# Tuning a nanobody against a Bundooravirus histone-like protein

The target is a histone-like protein from Bundooravirus, or possibly one domain of it: MAKYITRQITQTKVEAHIVKMNEDGTMIAEPIEPIVLEGNVSADKAQQKLNQLRKGDSPATVSKVEPTTDYYRMETTKFAELGEKIEAPEKTEQAV

The starting binder is a nanobody: QVQLVESGGGSVQAGGSLRLSCAASGSIYRIAVIGWFRQAPGKEREGVAALSTNSGKAYYANSVKGRFTVSLDNAKNTVYLQMNSLKPEDTALYYCAAHTPLYSGNENEALFGYWGQGTQVTVSA

The predicted pose of the binder on its target:
Amino acid sequence: MAKYITRQITQTKVEAHIVKMNEDGTMIAEPIEPIVLEGNVSADKAQQKLNQLRKGDSPATVSKVEPTTDYYRMETTKFAELGEKIEAPEKTEQAV
Amino acid sequence: QVQLVESGGGSVQAGGSLRLSCAASGSIYRIAVIGWFRQAPGKEREGVAALSTNSGKAYYANSVKGRFTVSLDNAKNTVYLQMNSLKPEDTALYYCAAHTPLYSGNENEALFGYWGQGTQVTVSA
């Protein structure tokens, strides 16, 4: 018999930029490709991760962090796959 | 919240040197870039130099390259602008400014959310 649970997956999209100076002394923000981090990551933690990833290169500054949470119905009696994506339940009872 | 205080301005003859300081306090761990700007009478404020506080990478406007140097003293939470071979054209009110994460200005001084009050530099012929 199949049994189901609701699984929550949270990720944080991190948008960032490089501050550069043009020849005339004008400073600009040039966007870089966003990264995605596991979990709900604060701007401070995201900045620390960016600093690590860009060590020895042009430093990047976090512009925006956008956490999102998706919910999946998972069948507990089978080897784990996320199963069907669902709308957020009225009460979220468990996290894995 | 970040506070910035400039110091070290003054009067000097052409060819002389001055060192400006930008002392930071408050949530200084959030500062990603310190920028130096200047404004001469009757002119718009212009970027002079910038320093990434994470990597130590520095940027300079062409008008000051080779004469000005930015540096960071982490122990004192202070960024310096060393100005050598000063010219009368360098006479201006000098500001330091801070760029932090999540600040979304589009360019130049609009990128900087925190500003000092300025320090005057006067270079006589």
């Amino acid at each position: 018999m199949a049994k189901y649970i609701t699984r929550q997956i949270t990720q944080t999209k991190v948008e960032a930029h490089i501050v550069k100076m043009n020849e005339d002394g004008t400073m600009i923000a040039e966007p870089i490709e966003p990264i995605v981090l596991e979990g709900n990551v604060s701007a401070d933690k995201a900045q620390q991760k960016l600093n690590q990833l860009r060590k020895g290169d042009s430093p990047a500054t976090v512009s925006k962090v956008e956490p999102t949470t998706d919910y999946y119905r998972m069948e507990t009696t089978k080897f784990a796959e996320l199963g069907e994506k669902i709308e957020a339940p009225e009460k979220t009872e468990q996290a894995v | 919240q970040v506070q910035l205080v400039e110091s070290g301005g003054g009067s000097v003859q052409a060819g002389g040197s001055l060192r400006l300081s930008c002392a930071a306090s408050g949530s200084i761990y959030r500062i990603a870039v310190i920028g130096w700007f200047r404004q001469a009478p009757g002119k718009e404020r212009e970027g002079v130099a910038a320093l990434s506080t994470n990597s130590g990478k520095a940027y300079y406007a062409n008008s000051v390259k080779g004469r000005f140097t930015v540096s960071l003293d982490n122990a004192k939470n202070t960024v310096y602008l060393q100005m050598n071979s000063l010219k009368p054209e360098d006479t201006a009110l000098y500001y330091c400014a801070a760029h932090t994460p999540l600040y979304s200005g589009n360019e130049n001084e609009a990128l900087f959310g925190y500003w000092g009050q300025g320090t005057q530099v006067t270079v006589s012929a």

The site on the target spans strands (H17, V19 to N22, G25, M27 to A29, T61 to K64), helical residues (A43, D44, Q47, N51) and loop residues (E23, P59). Numbering is sequential along each chain and follows no antibody scheme.

Every structure here, and every gain, loss or lack of change, is a computational estimate rather than a measurement. Each candidate is built on the best design so far, called the reference, and compared with it.

## 1. What does V33I do?

Binder V33, in the CDR1 loop, rests against target V19.

Prediction: Binding is essentially unchanged, and the starting design remains the reference. I33 still meets V19, so the extra carbon seems merely tolerated. Binder N106 gains a backbone hydrogen bond with target A29, while binder A32 loses contact with target T61.

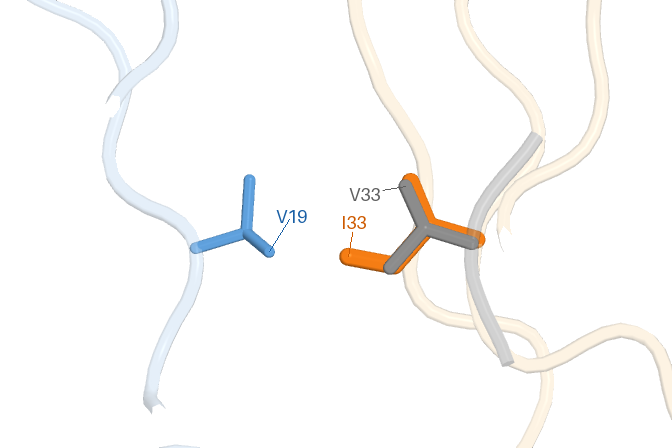
V33I beside target V19, with the old side chain gray, the new one orange and the target blue. In every panel, a dashed line is a polar contact in that particular model; the description keeps to bonds found in a majority of the models.

## 2. What if I28T accompanies V33I?

Both mutations lie in CDR1, where V33 touches target V19 and binder I28 has no steady partner.

Prediction: Computed affinity is higher, and both mutations enter the reference. T28 makes no steady contact either. The shifts seen with V33I alone recur, and binder L111 also reaches target V19. Since V33I alone is neutral, I28T probably helps indirectly, by itself or together with I33.

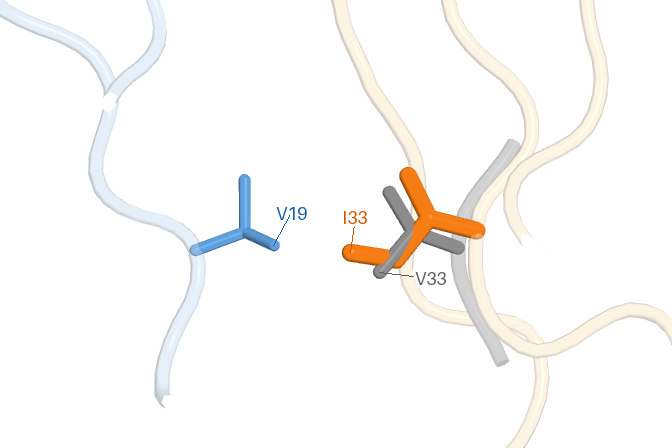
V33I next to target V19.

## 3. How do P101L and N108F fare together?

In CDR3, P101 lies against target Q47 and T61. Binder N108 touches target T26 and hydrogen-bonds to the backbone of target M27.

Prediction: The pair is computed to be unfavorable and is dropped. No reliable bound arrangement emerges, so the new contacts are unknown. Losing proline's rigidity or asparagine's polar group could unsettle the loop, but neither mutation can be singled out.

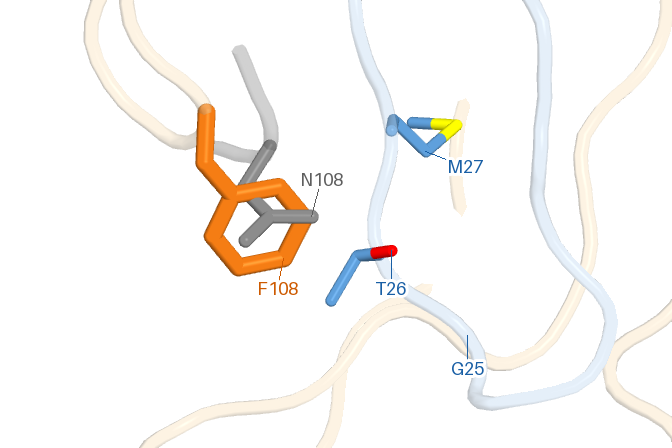
N108F with target G25, T26 and M27.

## 4. What comes of S55N?

Binder S55, in CDR2, only grazes target P59.

Prediction: S55N is predicted to boost binding and is carried forward. N55 settles against P59, as does its binder neighbor N54. The longer side chain plausibly closes a gap to the proline ring while staying polar.

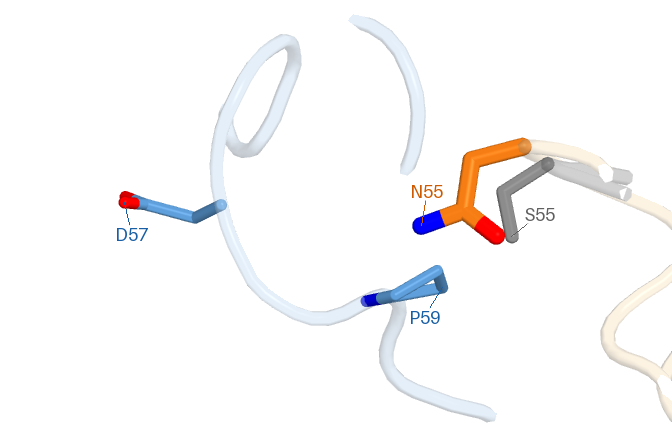
S55N near target D57 and P59.

## 5. How does S52I compare?

Binder S52, also in CDR2, makes only glancing contact with target P59.

Prediction: Modelled affinity is lower, so serine stays. I52 does sit against P59, and the contacts alone do not explain the loss. A branched, nonpolar side chain may suit the loop's shape less well.

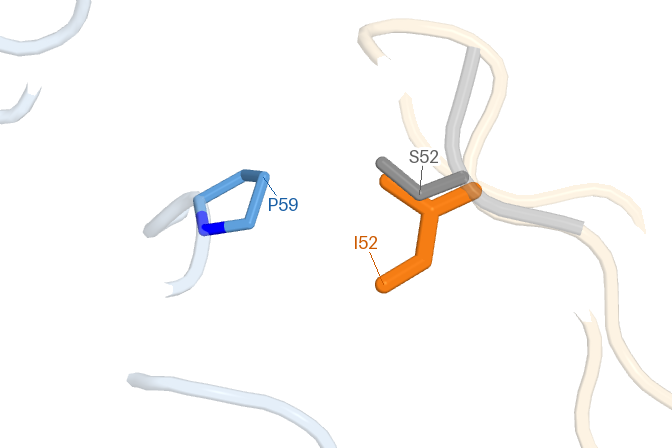
S52I beside target P59.

## 6. What is the effect of E107V?

Binder E107, in CDR3, leans on target I28.

Prediction: Computed binding is reduced, and the reference stands. V107 leaves I28 and only brushes target H17 and S63, while binder A50 loses contact with target M27. The loop appears to shift without finding a good alternative fit.

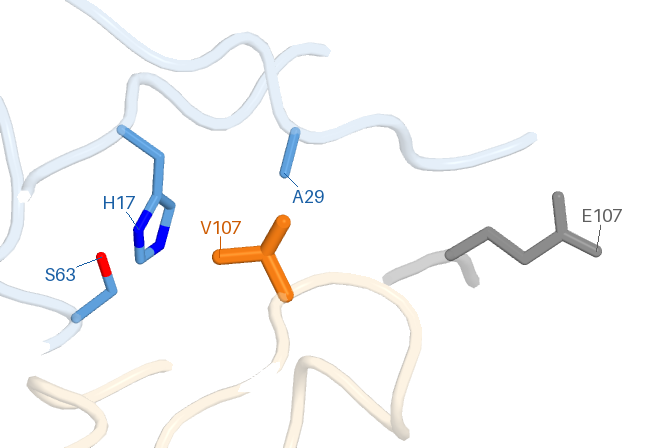
E107V with target H17, A29 and S63, the old binder overlaid on the new pose.

## 7. What happens with N106F?

Binder N106, in CDR3, shares a backbone-to-backbone hydrogen bond with target A29.

Prediction: This mutation is expected to diminish binding and is left behind. F106 keeps the bond, which needs no particular side chain, but gains no new partner. Its hydrophobic ring may simply be left exposed.

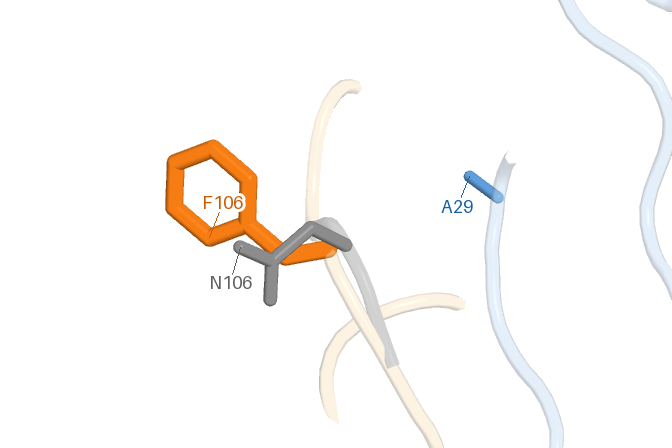
N106F next to target A29.

## 8. What does Y29F do?

Binder Y29, in CDR1, lightly touches target D44. Phenylalanine removes its hydroxyl group.

Prediction: Modelled binding is about the same, and the reference keeps tyrosine. F29 is just as marginal a partner for D44, suggesting that the hydroxyl contributes little in this pose.

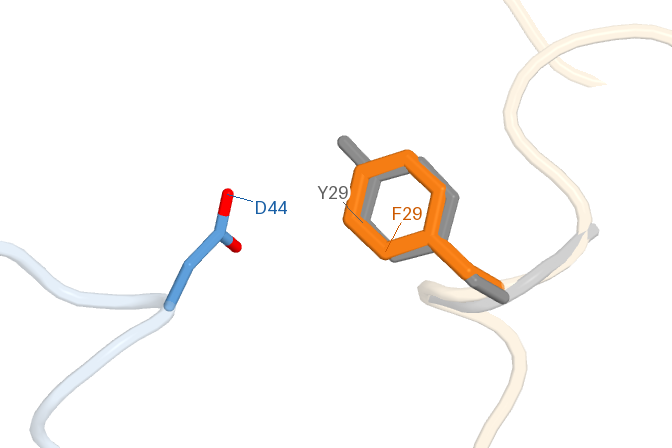
Y29F beside target D44.

## 9. How does E107S fare?

The CDR3 glutamate that rests on target I28 now becomes a small, polar serine.

Prediction: Computed affinity is much higher, making this candidate the reference. S107 has no steady target contact, but the interface rearranges. Binder G47, in the framework, forms a backbone hydrogen bond with target G25, binder Y59 reaches target K20, and binder H99 switches its hydrogen bond from target H17 to T61. Binder A50 loses its packing against target M27, and binder N106 its bond with target A29.

Removing the charge cannot be the whole explanation, because valine does that too. A small, water-friendly residue may let the binder seat itself better.

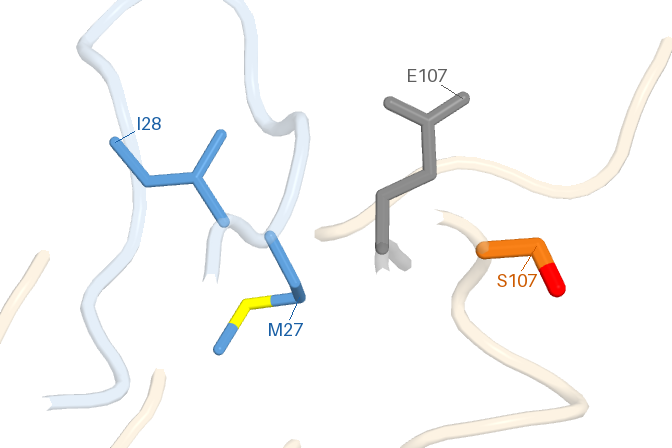
E107S near target M27 and I28.

## 10. What about N108Y with F112Y?

Binder N108 and F112, both in CDR3, press against target M27.

Prediction: Modelled binding is sharply reduced, and neither mutation is kept. The complex is too uncertain for contacts to be assigned. Extra bulk at 108 or a hydroxyl at 112 might disrupt the fit around the methionine, though their effects cannot be separated.

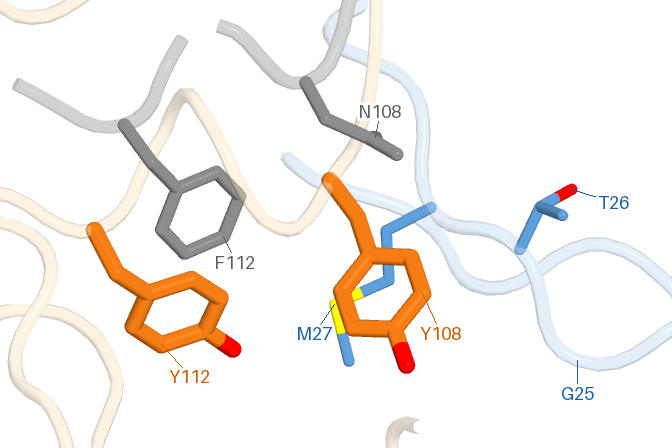
N108Y and F112Y with target G25, T26 and M27.

## 11. What follows from L111I?

Binder L111, in CDR3, contacts target M27 and A29. Isoleucine is the same size but branches closer to the backbone.

Prediction: The swap is computed to be unfavorable, so leucine remains. I111 holds on to M27 but trades A29 for target V19. Shape seems to matter here as well as hydrophobicity.

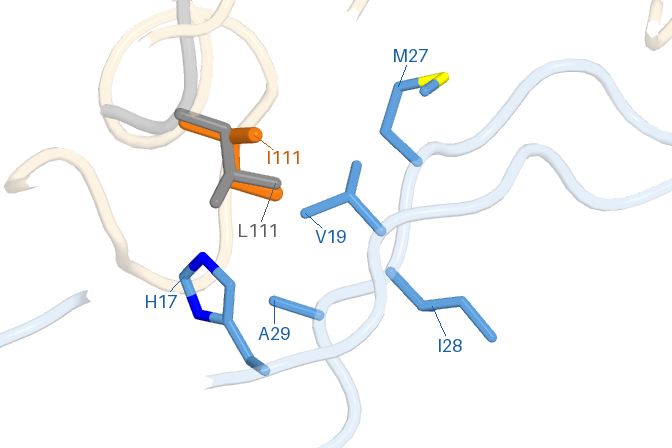
L111I among target H17, V19, M27, I28 and A29.

## 12. How does Y29K compare?

In the current reference, binder Y29 hydrogen-bonds to target D44. Lysine puts a positive charge near that acid.

Prediction: Expected affinity hardly moves, and Y29 stays. K29 forms neither a salt bridge nor any other lasting contact. With phenylalanine also neutral earlier, this position probably contributes little.

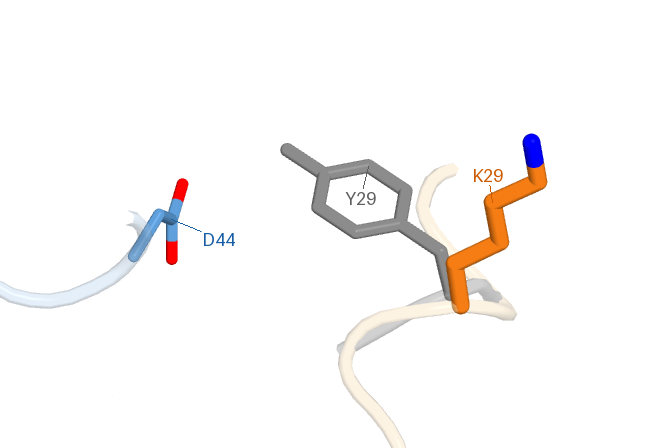
Y29K near target D44.

## 13. What is the effect of A50M?

Binder A50, in CDR2, just skims target M21 and M27.

Prediction: Computed binding is effectively unchanged, so the reference holds. M50 reaches target V19, K20, M21 and M27, and binder N54 and H99 gain hydrogen bonds to target N51 and H17, respectively. However, binder Y59, Y103 and N108 lose their respective links to target K20, H17 and M27. The gains and losses plausibly cancel.

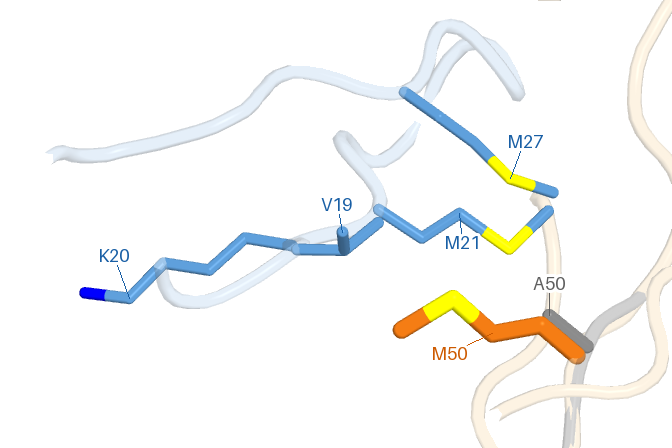
A50M with target V19, K20, M21 and M27.

## 14. What do N54V and L111W do together?

Binder N54, in CDR2, lies against target P59, while L111, in CDR3, meets target M27 and A29.

Prediction: The combination is predicted to diminish binding and is set aside. V54 retains P59. W111 touches target H17, V19 and A29 but gives up M27, and binder Y103 loses its backbone hydrogen bond to H17. The large ring may crowd the strand surface, although N54V could also be responsible.

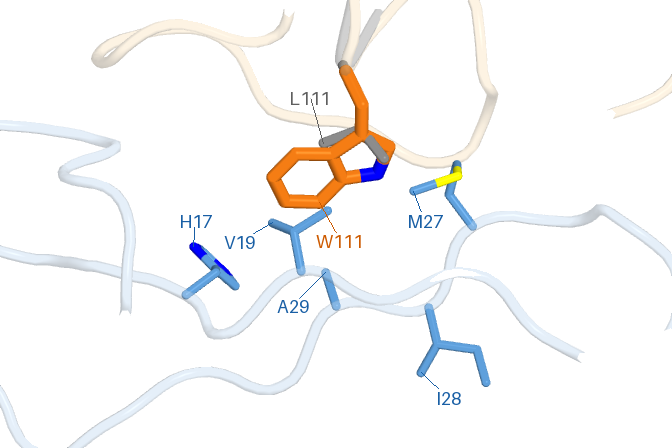
L111W among target H17, V19, M27, I28 and A29.

## 15. What comes of P101R with L102F?

In CDR3, P101 contacts target Q47 and T61. Binder L102 sits against target A43 and pairs its backbone with that of target V62.

Prediction: Modelled affinity is far lower, and the pair is discarded. R101 keeps only Q47, while F102 scarcely reaches V62 and loses the backbone bond. Binder Y29 and R30 let go of target D44, and binder Y59 of target K20. New links from binder H99 to target H17 and binder L111 to target I28 apparently cannot compensate. Either mutation could be pulling the loop off the strand.

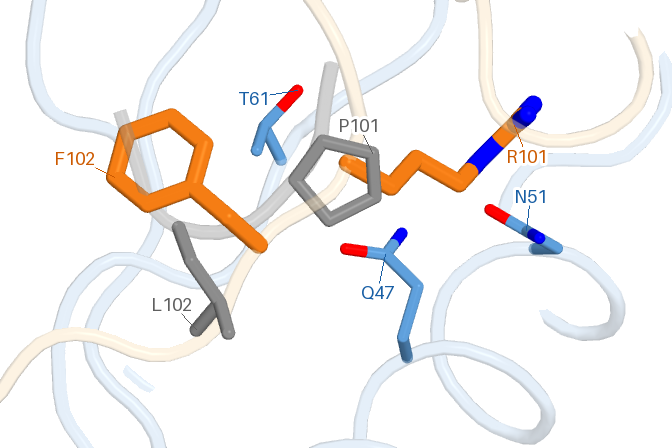
P101R and L102F with target Q47, N51 and T61, the old binder overlaid on the new pose.

## 16. What happens with L102W?

This candidate changes only the CDR3 leucine that touches target A43 and bonds to the backbone of target V62.

Prediction: Tryptophan is computed to be strongly unfavorable and is not adopted. W102 keeps both interactions and adds target S63, while binder H99 and L111 gain contacts with target H17 and I28, respectively. Yet binder P101 loses target T61, and binder Y29 its bond to target D44. The bulky ring may displace its neighbors, though the contacts only partly explain so large a drop.

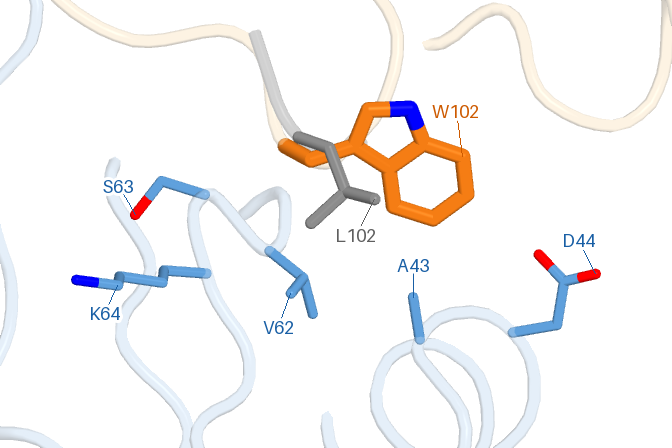
L102W with target A43, D44, V62, S63 and K64.

## What does this target want from a binder?

The best design overall is candidate 9, carrying I28T, V33I, S55N and E107S: QVQLVESGGGSVQAGGSLRLSCAASGSTYRIAIIGWFRQAPGKEREGVAALSTNNGKAYYANSVKGRFTVSLDNAKNTVYLQMNSLKPEDTALYYCAAHTPLYSGNSNEALFGYWGQGTQVTVSA

Its predicted affinity is much higher than the starting nanobody's, and its interface is modelled with confidence.

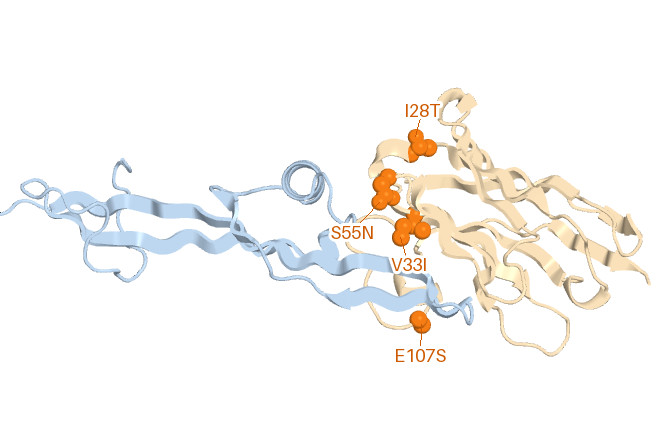
The final complex, with the target pale blue, the binder pale orange and the side chains that differ from the start as orange spheres.

The predictions favor a largely hydrophobic grip on the target's strands. Binder F37, N108, L111 and F112 surround target M27, while binder I33 and H99 cover target V19 and binder Y59 lies against target K20 and M21. In CDR3, the favored pairing is a rigid P101 against target Q47 and T61, with a moderately sized L102 against target A43.

Polar interactions complete the modelled fit. Backbone hydrogen bonds join binder G47, N62 and L102 to target G25, E23 and V62, respectively, and binder R30 forms a salt bridge with target D44. Near target P59, the predictions prefer serine at binder position 52 and asparagine at 55. At binder position 107, they favor a small, polar serine even without a steady contact.

They disfavor nonpolar replacements at binder positions 52, 106 and 107, isoleucine at 111, and the candidates carrying large aromatic rings at 102, 108 or 111. Extra contacts alone do not ensure better predicted binding: a side chain also has to leave its neighbors well placed.